Minibinder mutations against the SnoaL-like domain-containing protein from Nocardiopsis, one variant at a time

The target is a SnoaL-like domain-containing protein from Nocardiopsis; the sequence shown may be just one domain of it.

Target sequence: MLDRDELQDFLDAYGRELVSGDLDRVAARYTYPVCVVGEEATLALSAPGELKATLGRTARRYQERGVTDLALELRGVEELTDHLVWVDVRRAARASDGKEILVEGRRYLLRVADSSCMICVVVPTGPA

Starting minibinder, 63 residues: MLSREEIEDLARYVQRRLANSNPGGFFSFSDVERAVEEVSREFDVDDDDSRSILEEVLHRLVN

Backbone model:
């Protein structure tokens, strides 16, 4: 079971990869299929290419808006089983001067094993 | 070449077609691709604009 510091390290790496546009590394952090569950729709993504297509607009938007840092702040941890963990995350996209350009909430269902941590479900929880 | 507003309008149109064809709200990536392809043919949209519409639809479905 990952402790809170290890979970935060995972989120920090994800944020760096997404803001830099390294979508191959981002997609490698997901298991497939992965479901993105919104209030009115569930989108199923069956392969890394589909995940990358879905996130490409986000990465480009960050670059266009001068975002240099994406902070994924762990706000809560709910251990459902030894290997399934819900995390509640505040995602803050920040400019070089530290100004928060865009803030969003996410919940991720993580499947955790000895040395791996994979995203299985994403729930966008709206603007923070 | 479509404007940002035109891309957004067509993305909303695609989203309405998806909702009508699948009232349970469950979509595969292929379902979205197919809907975008159908609308792109209907409005004679080129490949670059079609990809922009696809990306906008995907963004709207998950936000």
């Amino acid at each position: 079971m990952l402790d809170r510091d290890e979970l935060q390290d995972f989120l920090d790496a994800y944020g760096r990869e997404l803001v830099s546009g390294d979508l191959d590394r981002v997609a490698a952090r997901y298991t497939y299929p992965v479901c993105v569950v919104g209030e009115e729709a569930t989108l199923a993504l069956s392969a890394p290419g589909e995940l990358k297509a879905t996130l490409g607009r986000t990465a480009r938007r960050y670059q266009e808006r001068g975002v240099t840092d994406l902070a994924l702040e762990l706000r809560g941890v709910e251990e459902l089983t030894d290997h399934l963990v819900w995390v509640d995350v505040r995602r803050a996209a920040r400019a070089s001067d530290g100004k928060e350009i865009l803030v969003e909430g996410r919940r991720y269902l993580l499947r955790v094993a000895d040395s791996s941590c994979m995203i299985c479900v994403v729930v966008p929880t709206g603007p923070a | 070449m479509l404007s940002r507003e035109e891309i957004e309008d067509l993305a909303r149109y695609v989203q309405r077609r998806l909702a009508n064809s699948n009232p349970g709200g469950f979509f595969s990536f292929s379902d979205v691709e197919r809907a975008v392809e159908e609308v792109s043919r209907e409005f004679d949209v080129d490949d670059d604009d079609s990809r922009s519409i696809l990306e906008e639809v995907l963004h709207r479905l998950v936000n």

Nothing here was tested at the bench: the structures are computed, and every effect on binding is a model's prediction.

The first variant carries D to G at position 44 of the binder, in a loop, and is compared with the starting design. It is predicted to be tolerated, with no real change in binding, so the starting design remains the running best. Neither the aspartate nor the glycine has a steady contact with the target. The binder's V62 does lose its packing against target L43, but that shift comes with no clear predicted cost.

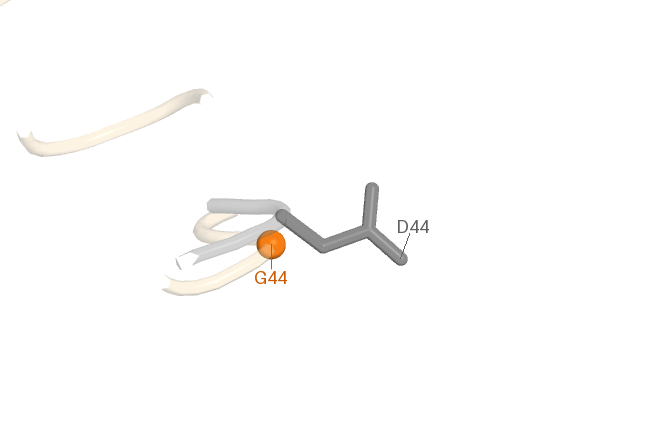
D to G at position 44, with the old side chain in gray and the new one in orange; no target residue (blue in these close-ups) is near enough to be drawn. These views use one predicted model apiece and draw its polar contacts as dashes; only those that persist from model to model count as bonds in the text.

Next is H to Y at position 59, in the binder's third helix. This variant is expected to be a stronger binder than the starting design and becomes the running best. The histidine both hydrogen-bonds to and packs against target R57; the tyrosine keeps only the packing. Binder residues L58 and V62 also lose their contact with target L43, and binder R4 now lies near R57, like charge facing like. The contact list alone would not suggest a gain. A plausible reason is that the larger aromatic ring offers more surface to the arginine.

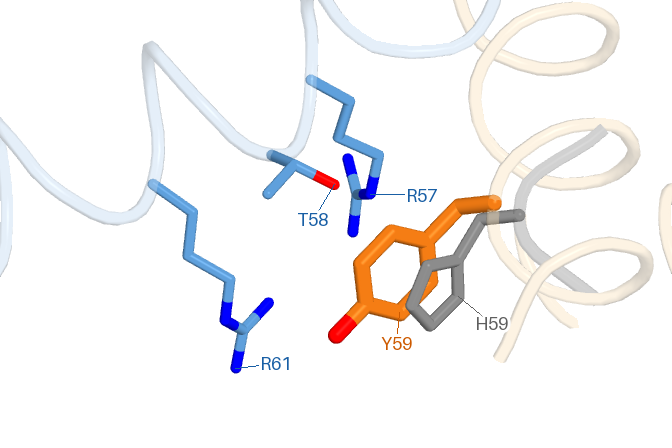
H to Y at position 59, drawn with target residues R57, T58 and R61.

One position back on the same helix, the mutation is L to E at position 58. It is predicted to be severely damaging, and the running best stays as it was. In the running best, L58 packs against target T54. The glutamate has no reliably modelled position, so there is no replacement contact to point to. The likely problem is a charged side chain where a greasy one had been packed.

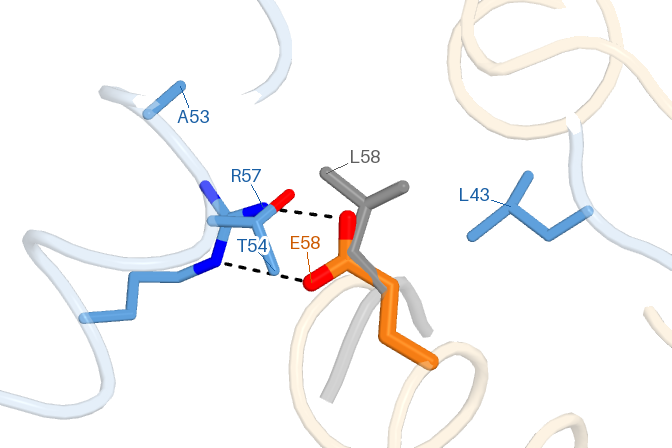
L to E at position 58, drawn with target residues L43, A53, T54 and R57.

F to Y at position 27 changes the binder's first strand, adding a hydroxyl to an aromatic ring. The variant is expected to be a stronger binder, and it takes over as the running best. Position 27 itself looks the same before and after: it packs on target A41, and its backbone pairs with the backbones of T42 and A44. What differs is elsewhere, where the binder's Y59 now packs on and hydrogen-bonds to target R61. Whether the new hydroxyl leads to that is not something the contacts can show.

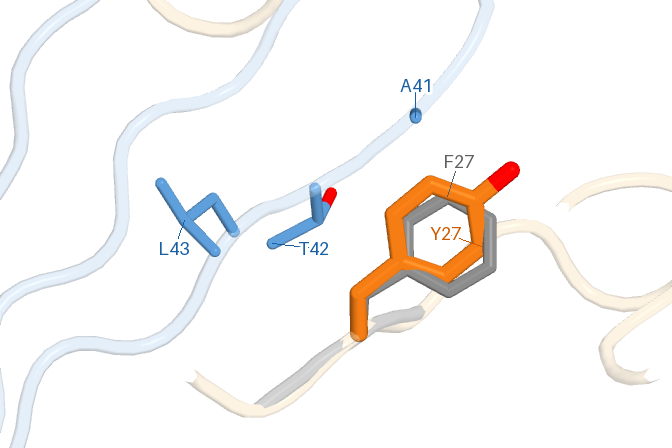
F to Y at position 27, drawn with target residues A41, T42 and L43.

Y to H at position 59 puts the original histidine back, now alongside Y27. This variant is expected to be a weaker binder, so the tyrosine stays. Y59 packs on target R57, T58 and R61 and hydrogen-bonds to R61. The histidine keeps the hydrogen bond and the packing on R57 but no longer packs on T58 or R61, and binder L61 loses its contact with target L43. Less aromatic surface over this patch is a reasonable explanation, and it agrees with the earlier swap in the other direction.

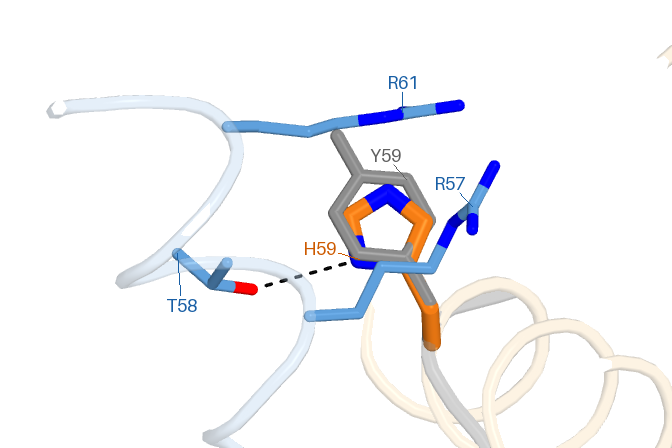
Y to H at position 59, drawn with target residues R57, T58 and R61.

E to Q at position 8, in the binder's first helix, removes a negative charge. It is predicted to be tolerated, with binding about level, and the running best is unchanged. Neither side chain makes a steady contact with the target, which fits the flat result.

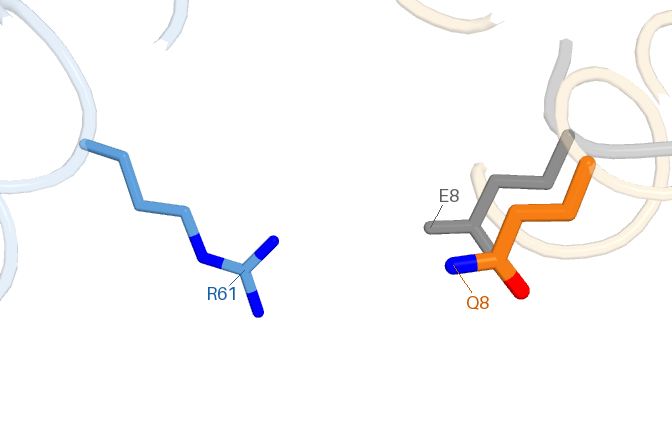
E to Q at position 8, drawn with target residue R61.

With L to Y at position 61, in the third helix, a leucine gives way to a bulkier aromatic residue. The variant is expected to be a weaker binder and is not carried forward. L61 packs on target L43; the tyrosine keeps that contact and adds packing on A41. On paper that is more contact, not less, so the contacts don't explain the predicted loss.

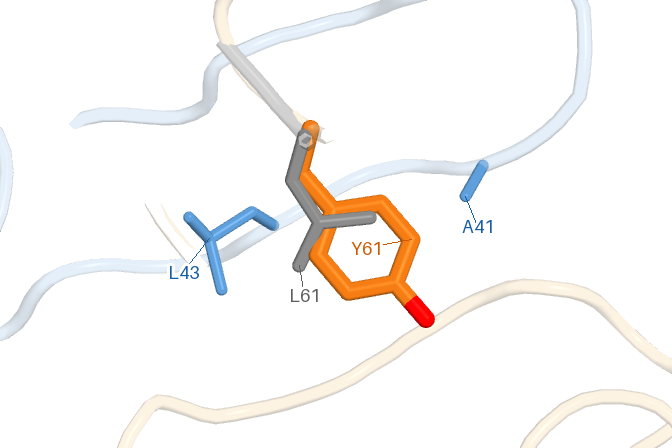
L to Y at position 61, drawn with target residues A41 and L43.

G to S at position 25 gives a side chain to a loop residue just ahead of the first strand. It is predicted to be tolerated, neither better nor worse to any clear degree, and the glycine remains in the running best. The glycine's backbone hydrogen-bonds with the backbone of target T42, and the serine keeps this. The serine side chain also hydrogen-bonds to the backbone of E40 and packs on A41. Meanwhile, the binder's Y59 loses its hydrogen bond to R61, which may offset the local gain.

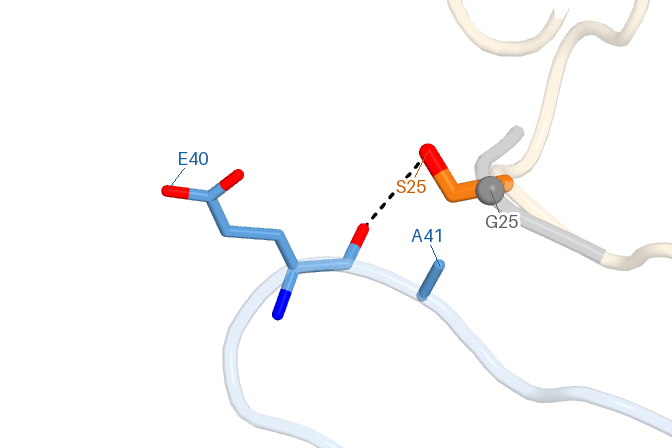
G to S at position 25, drawn with target residues E40 and A41.

R to K at position 4, in the first helix, swaps one positive charge for another. The predicted effect is negligible, and the running best keeps its arginine. R4 sits near target R57, an unfavorable pairing of like charges; the lysine has no steady contact. Around it, binder S52 gains a hydrogen bond from its backbone to R57, and binder E55 gains a salt bridge with R57. These look helpful, yet no predicted improvement follows, and the contacts don't say why.

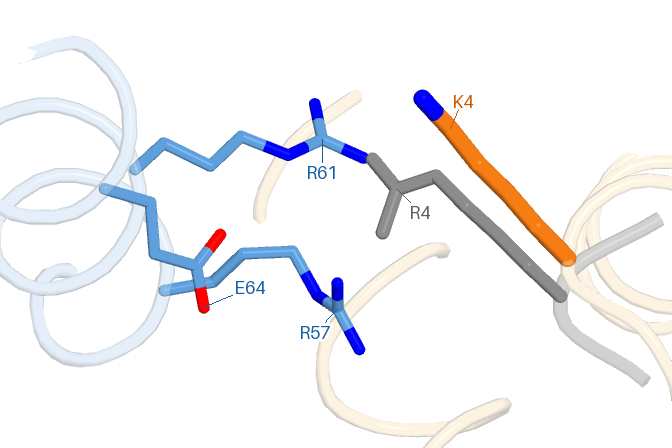
R to K at position 4, drawn with target residues R57, R61 and E64.

V to I at position 62, near the end of the third helix, is a small increase in greasy bulk. It is predicted to be tolerated, with the running best staying put. Both side chains pack on target V36 and T54, and the isoleucine variant also shows a backbone hydrogen bond to R106. The two residues are alike in character, which probably accounts for the similar result.

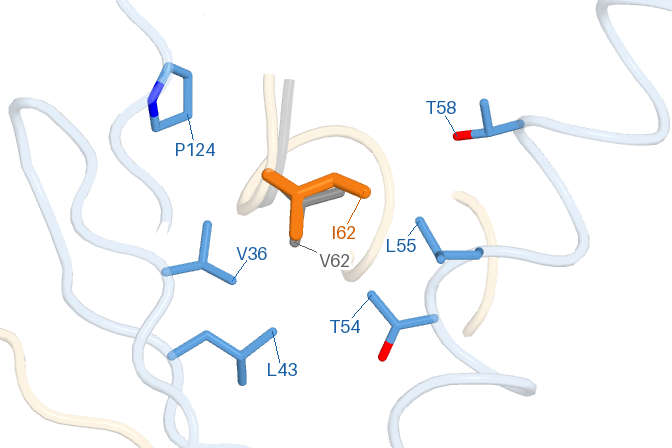
V to I at position 62, drawn with target residues V36, L43, T54, L55, T58 and P124.

N to D at position 63, the binder's final residue, turns a neutral side chain into a negative one. The variant is expected to be a far weaker binder, and the asparagine is kept. N63 hydrogen-bonds to target R106. The aspartate forms a salt bridge with R106 but also comes close to target E104, another negative charge, and Y59 loses its hydrogen bond to R61. Repulsion from E104 may outweigh the attraction to R106.

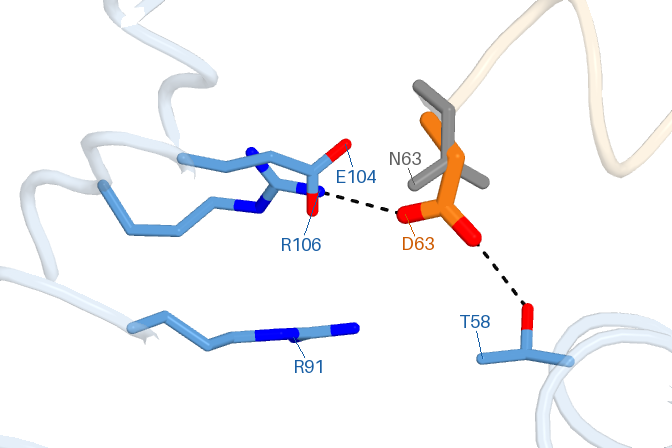
N to D at position 63, drawn with target residues T58, R91, E104 and R106.

L to Q at position 58 returns to the leucine on the third helix, this time with a polar but uncharged replacement. It too is predicted to be severely damaging, and L58 stays. The leucine's packing on target T54 goes, and the glutamine has no reliably modelled position. Since glutamate and glutamine both do badly here, lost greasiness seems a better explanation than charge alone.

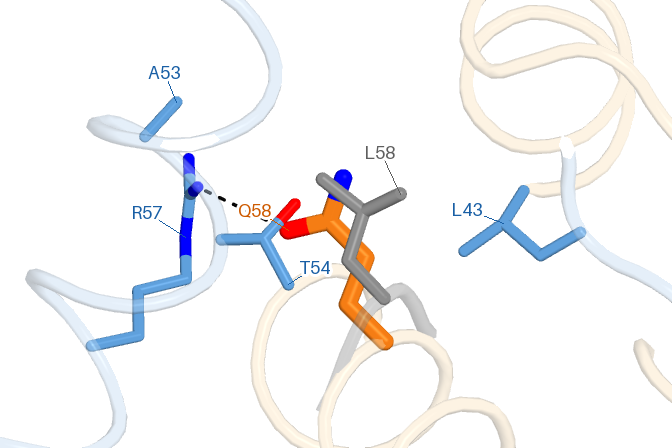
L to Q at position 58, drawn with target residues L43, A53, T54 and R57.

V to I at position 32, in the binder's second helix, adds a little greasy bulk. Here the variant is expected to be a much weaker binder, so the running best does not move. V32 makes only slight contact with target L43, whereas the isoleucine packs on it properly. At the same time, binder L61 loses its own packing on L43. The extra bulk may be disturbing a crowded spot.

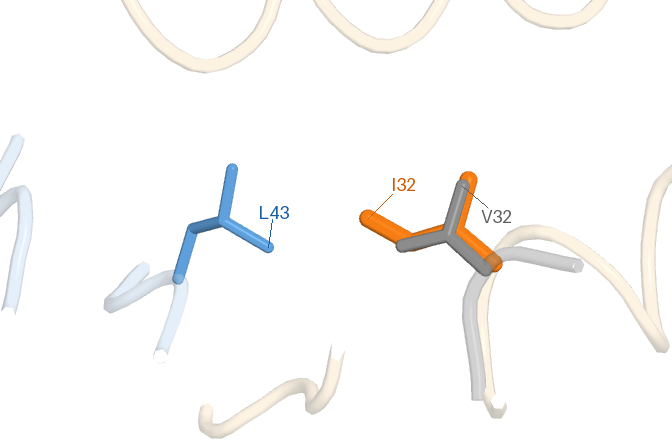
V to I at position 32, drawn with target residue L43.

G to R at position 25 places a long, positively charged side chain in the loop where serine was tried. This variant is expected to be a stronger binder and becomes the running best. The backbone pairing with T42 survives, while the arginine side chain hydrogen-bonds to the backbone of E40 and packs on A41. Serine has the same listed contacts without the predicted gain, so these alone don't account for it. Arginine's positive charge near the acidic E40 is one possible reason.

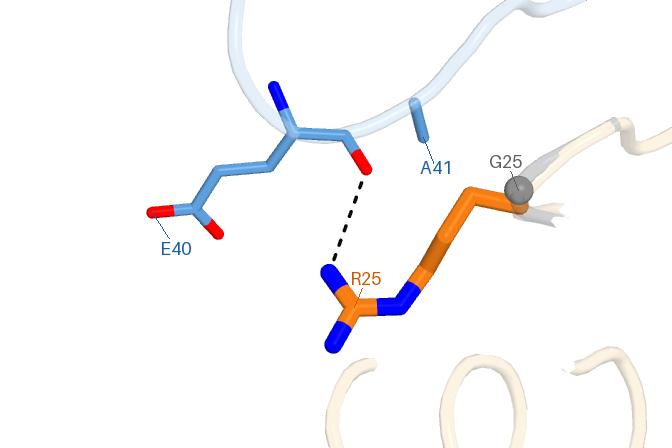
G to R at position 25, drawn with target residues E40 and A41.

R to I at position 17, in the first helix, trades a charged residue for a greasy one. It is predicted to be tolerated, with no clear change, and the running best stands. Neither residue has a steady contact with the target, so there is little at the interface for the swap to alter.

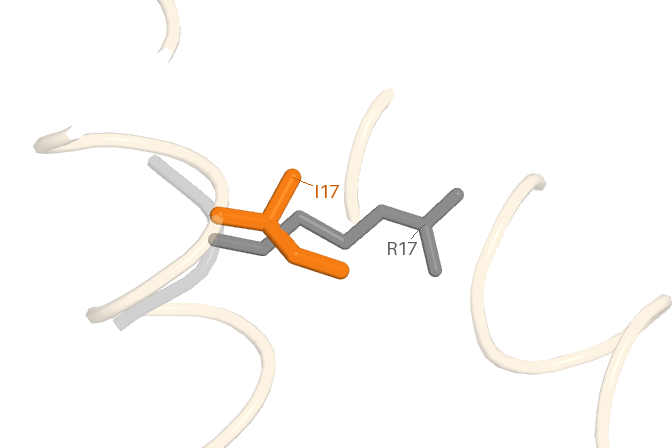
R to I at position 17; no target residue is near enough to be drawn.

V to I at position 32 is tried again, now with R25 in place. The variant is expected to be a weaker binder, though the predicted drop is less severe than before, and the valine is retained. This time the isoleucine, like the valine, only grazes target L43. R25 gains packing on E40, but L61 again loses its contact with L43. That repeated loss fits the idea that extra bulk at position 32 is unwelcome.

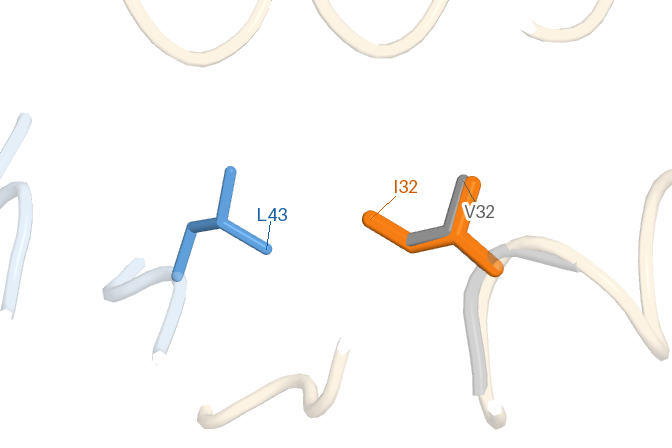
V to I at position 32 in the R25 background, drawn with target residue L43.

E to D at position 37, in the second helix, shortens an acidic side chain while keeping its charge. It is predicted to be tolerated, and the running best is unchanged. Neither version makes a steady contact with the target, in line with the neutral outcome.

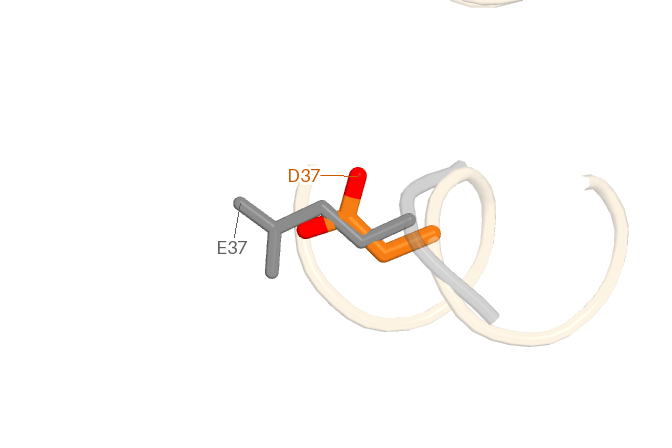
E to D at position 37; no target residue is near enough to be drawn.

The overall best is therefore the starting design with three mutations: H to Y at 59, F to Y at 27 and G to R at 25. It is expected to be a far stronger binder than the starting design.

Final design: MLSREEIEDLARYVQRRLANSNPGRFYSFSDVERAVEEVSREFDVDDDDSRSILEEVLYRLVN

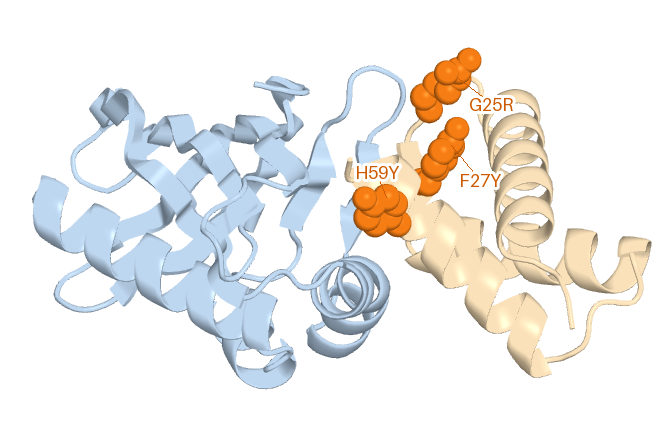
The whole final complex, with the target in pale blue, the binder in pale orange and the side chains that differ from the start as orange spheres.

As for what this target wants from a binder, the predictions favor three things. The first is a strand that pairs with the target's edge around T42 and A44. Binder residues 25 and 27 supply much of that backbone pairing; tyrosine is favored over phenylalanine at 27, and arginine over glycine at 25, where serine is merely neutral.

The second is a third helix that is greasy where it packs and aromatic where it meets the arginines. Position 58 needs leucine rather than glutamate or glutamine. Position 61 prefers leucine to tyrosine, position 62 accepts valine or isoleucine, and position 59 favors tyrosine over histidine against R57, T58 and R61. Binder E55 and E56 form salt bridges with target arginines in the final model, which makes sense for such a positive patch, though neither was varied.

The third is restraint at the margins. Position 63 is better neutral than negative, perhaps because E104 is close by, and position 32 should not grow from valine to isoleucine. Positions 8, 17, 37 and 44, which lack steady contacts with the target, tolerated the single changes tried there. More contacts did not reliably mean a better prediction, so a contact count is a poor substitute for checking each variant.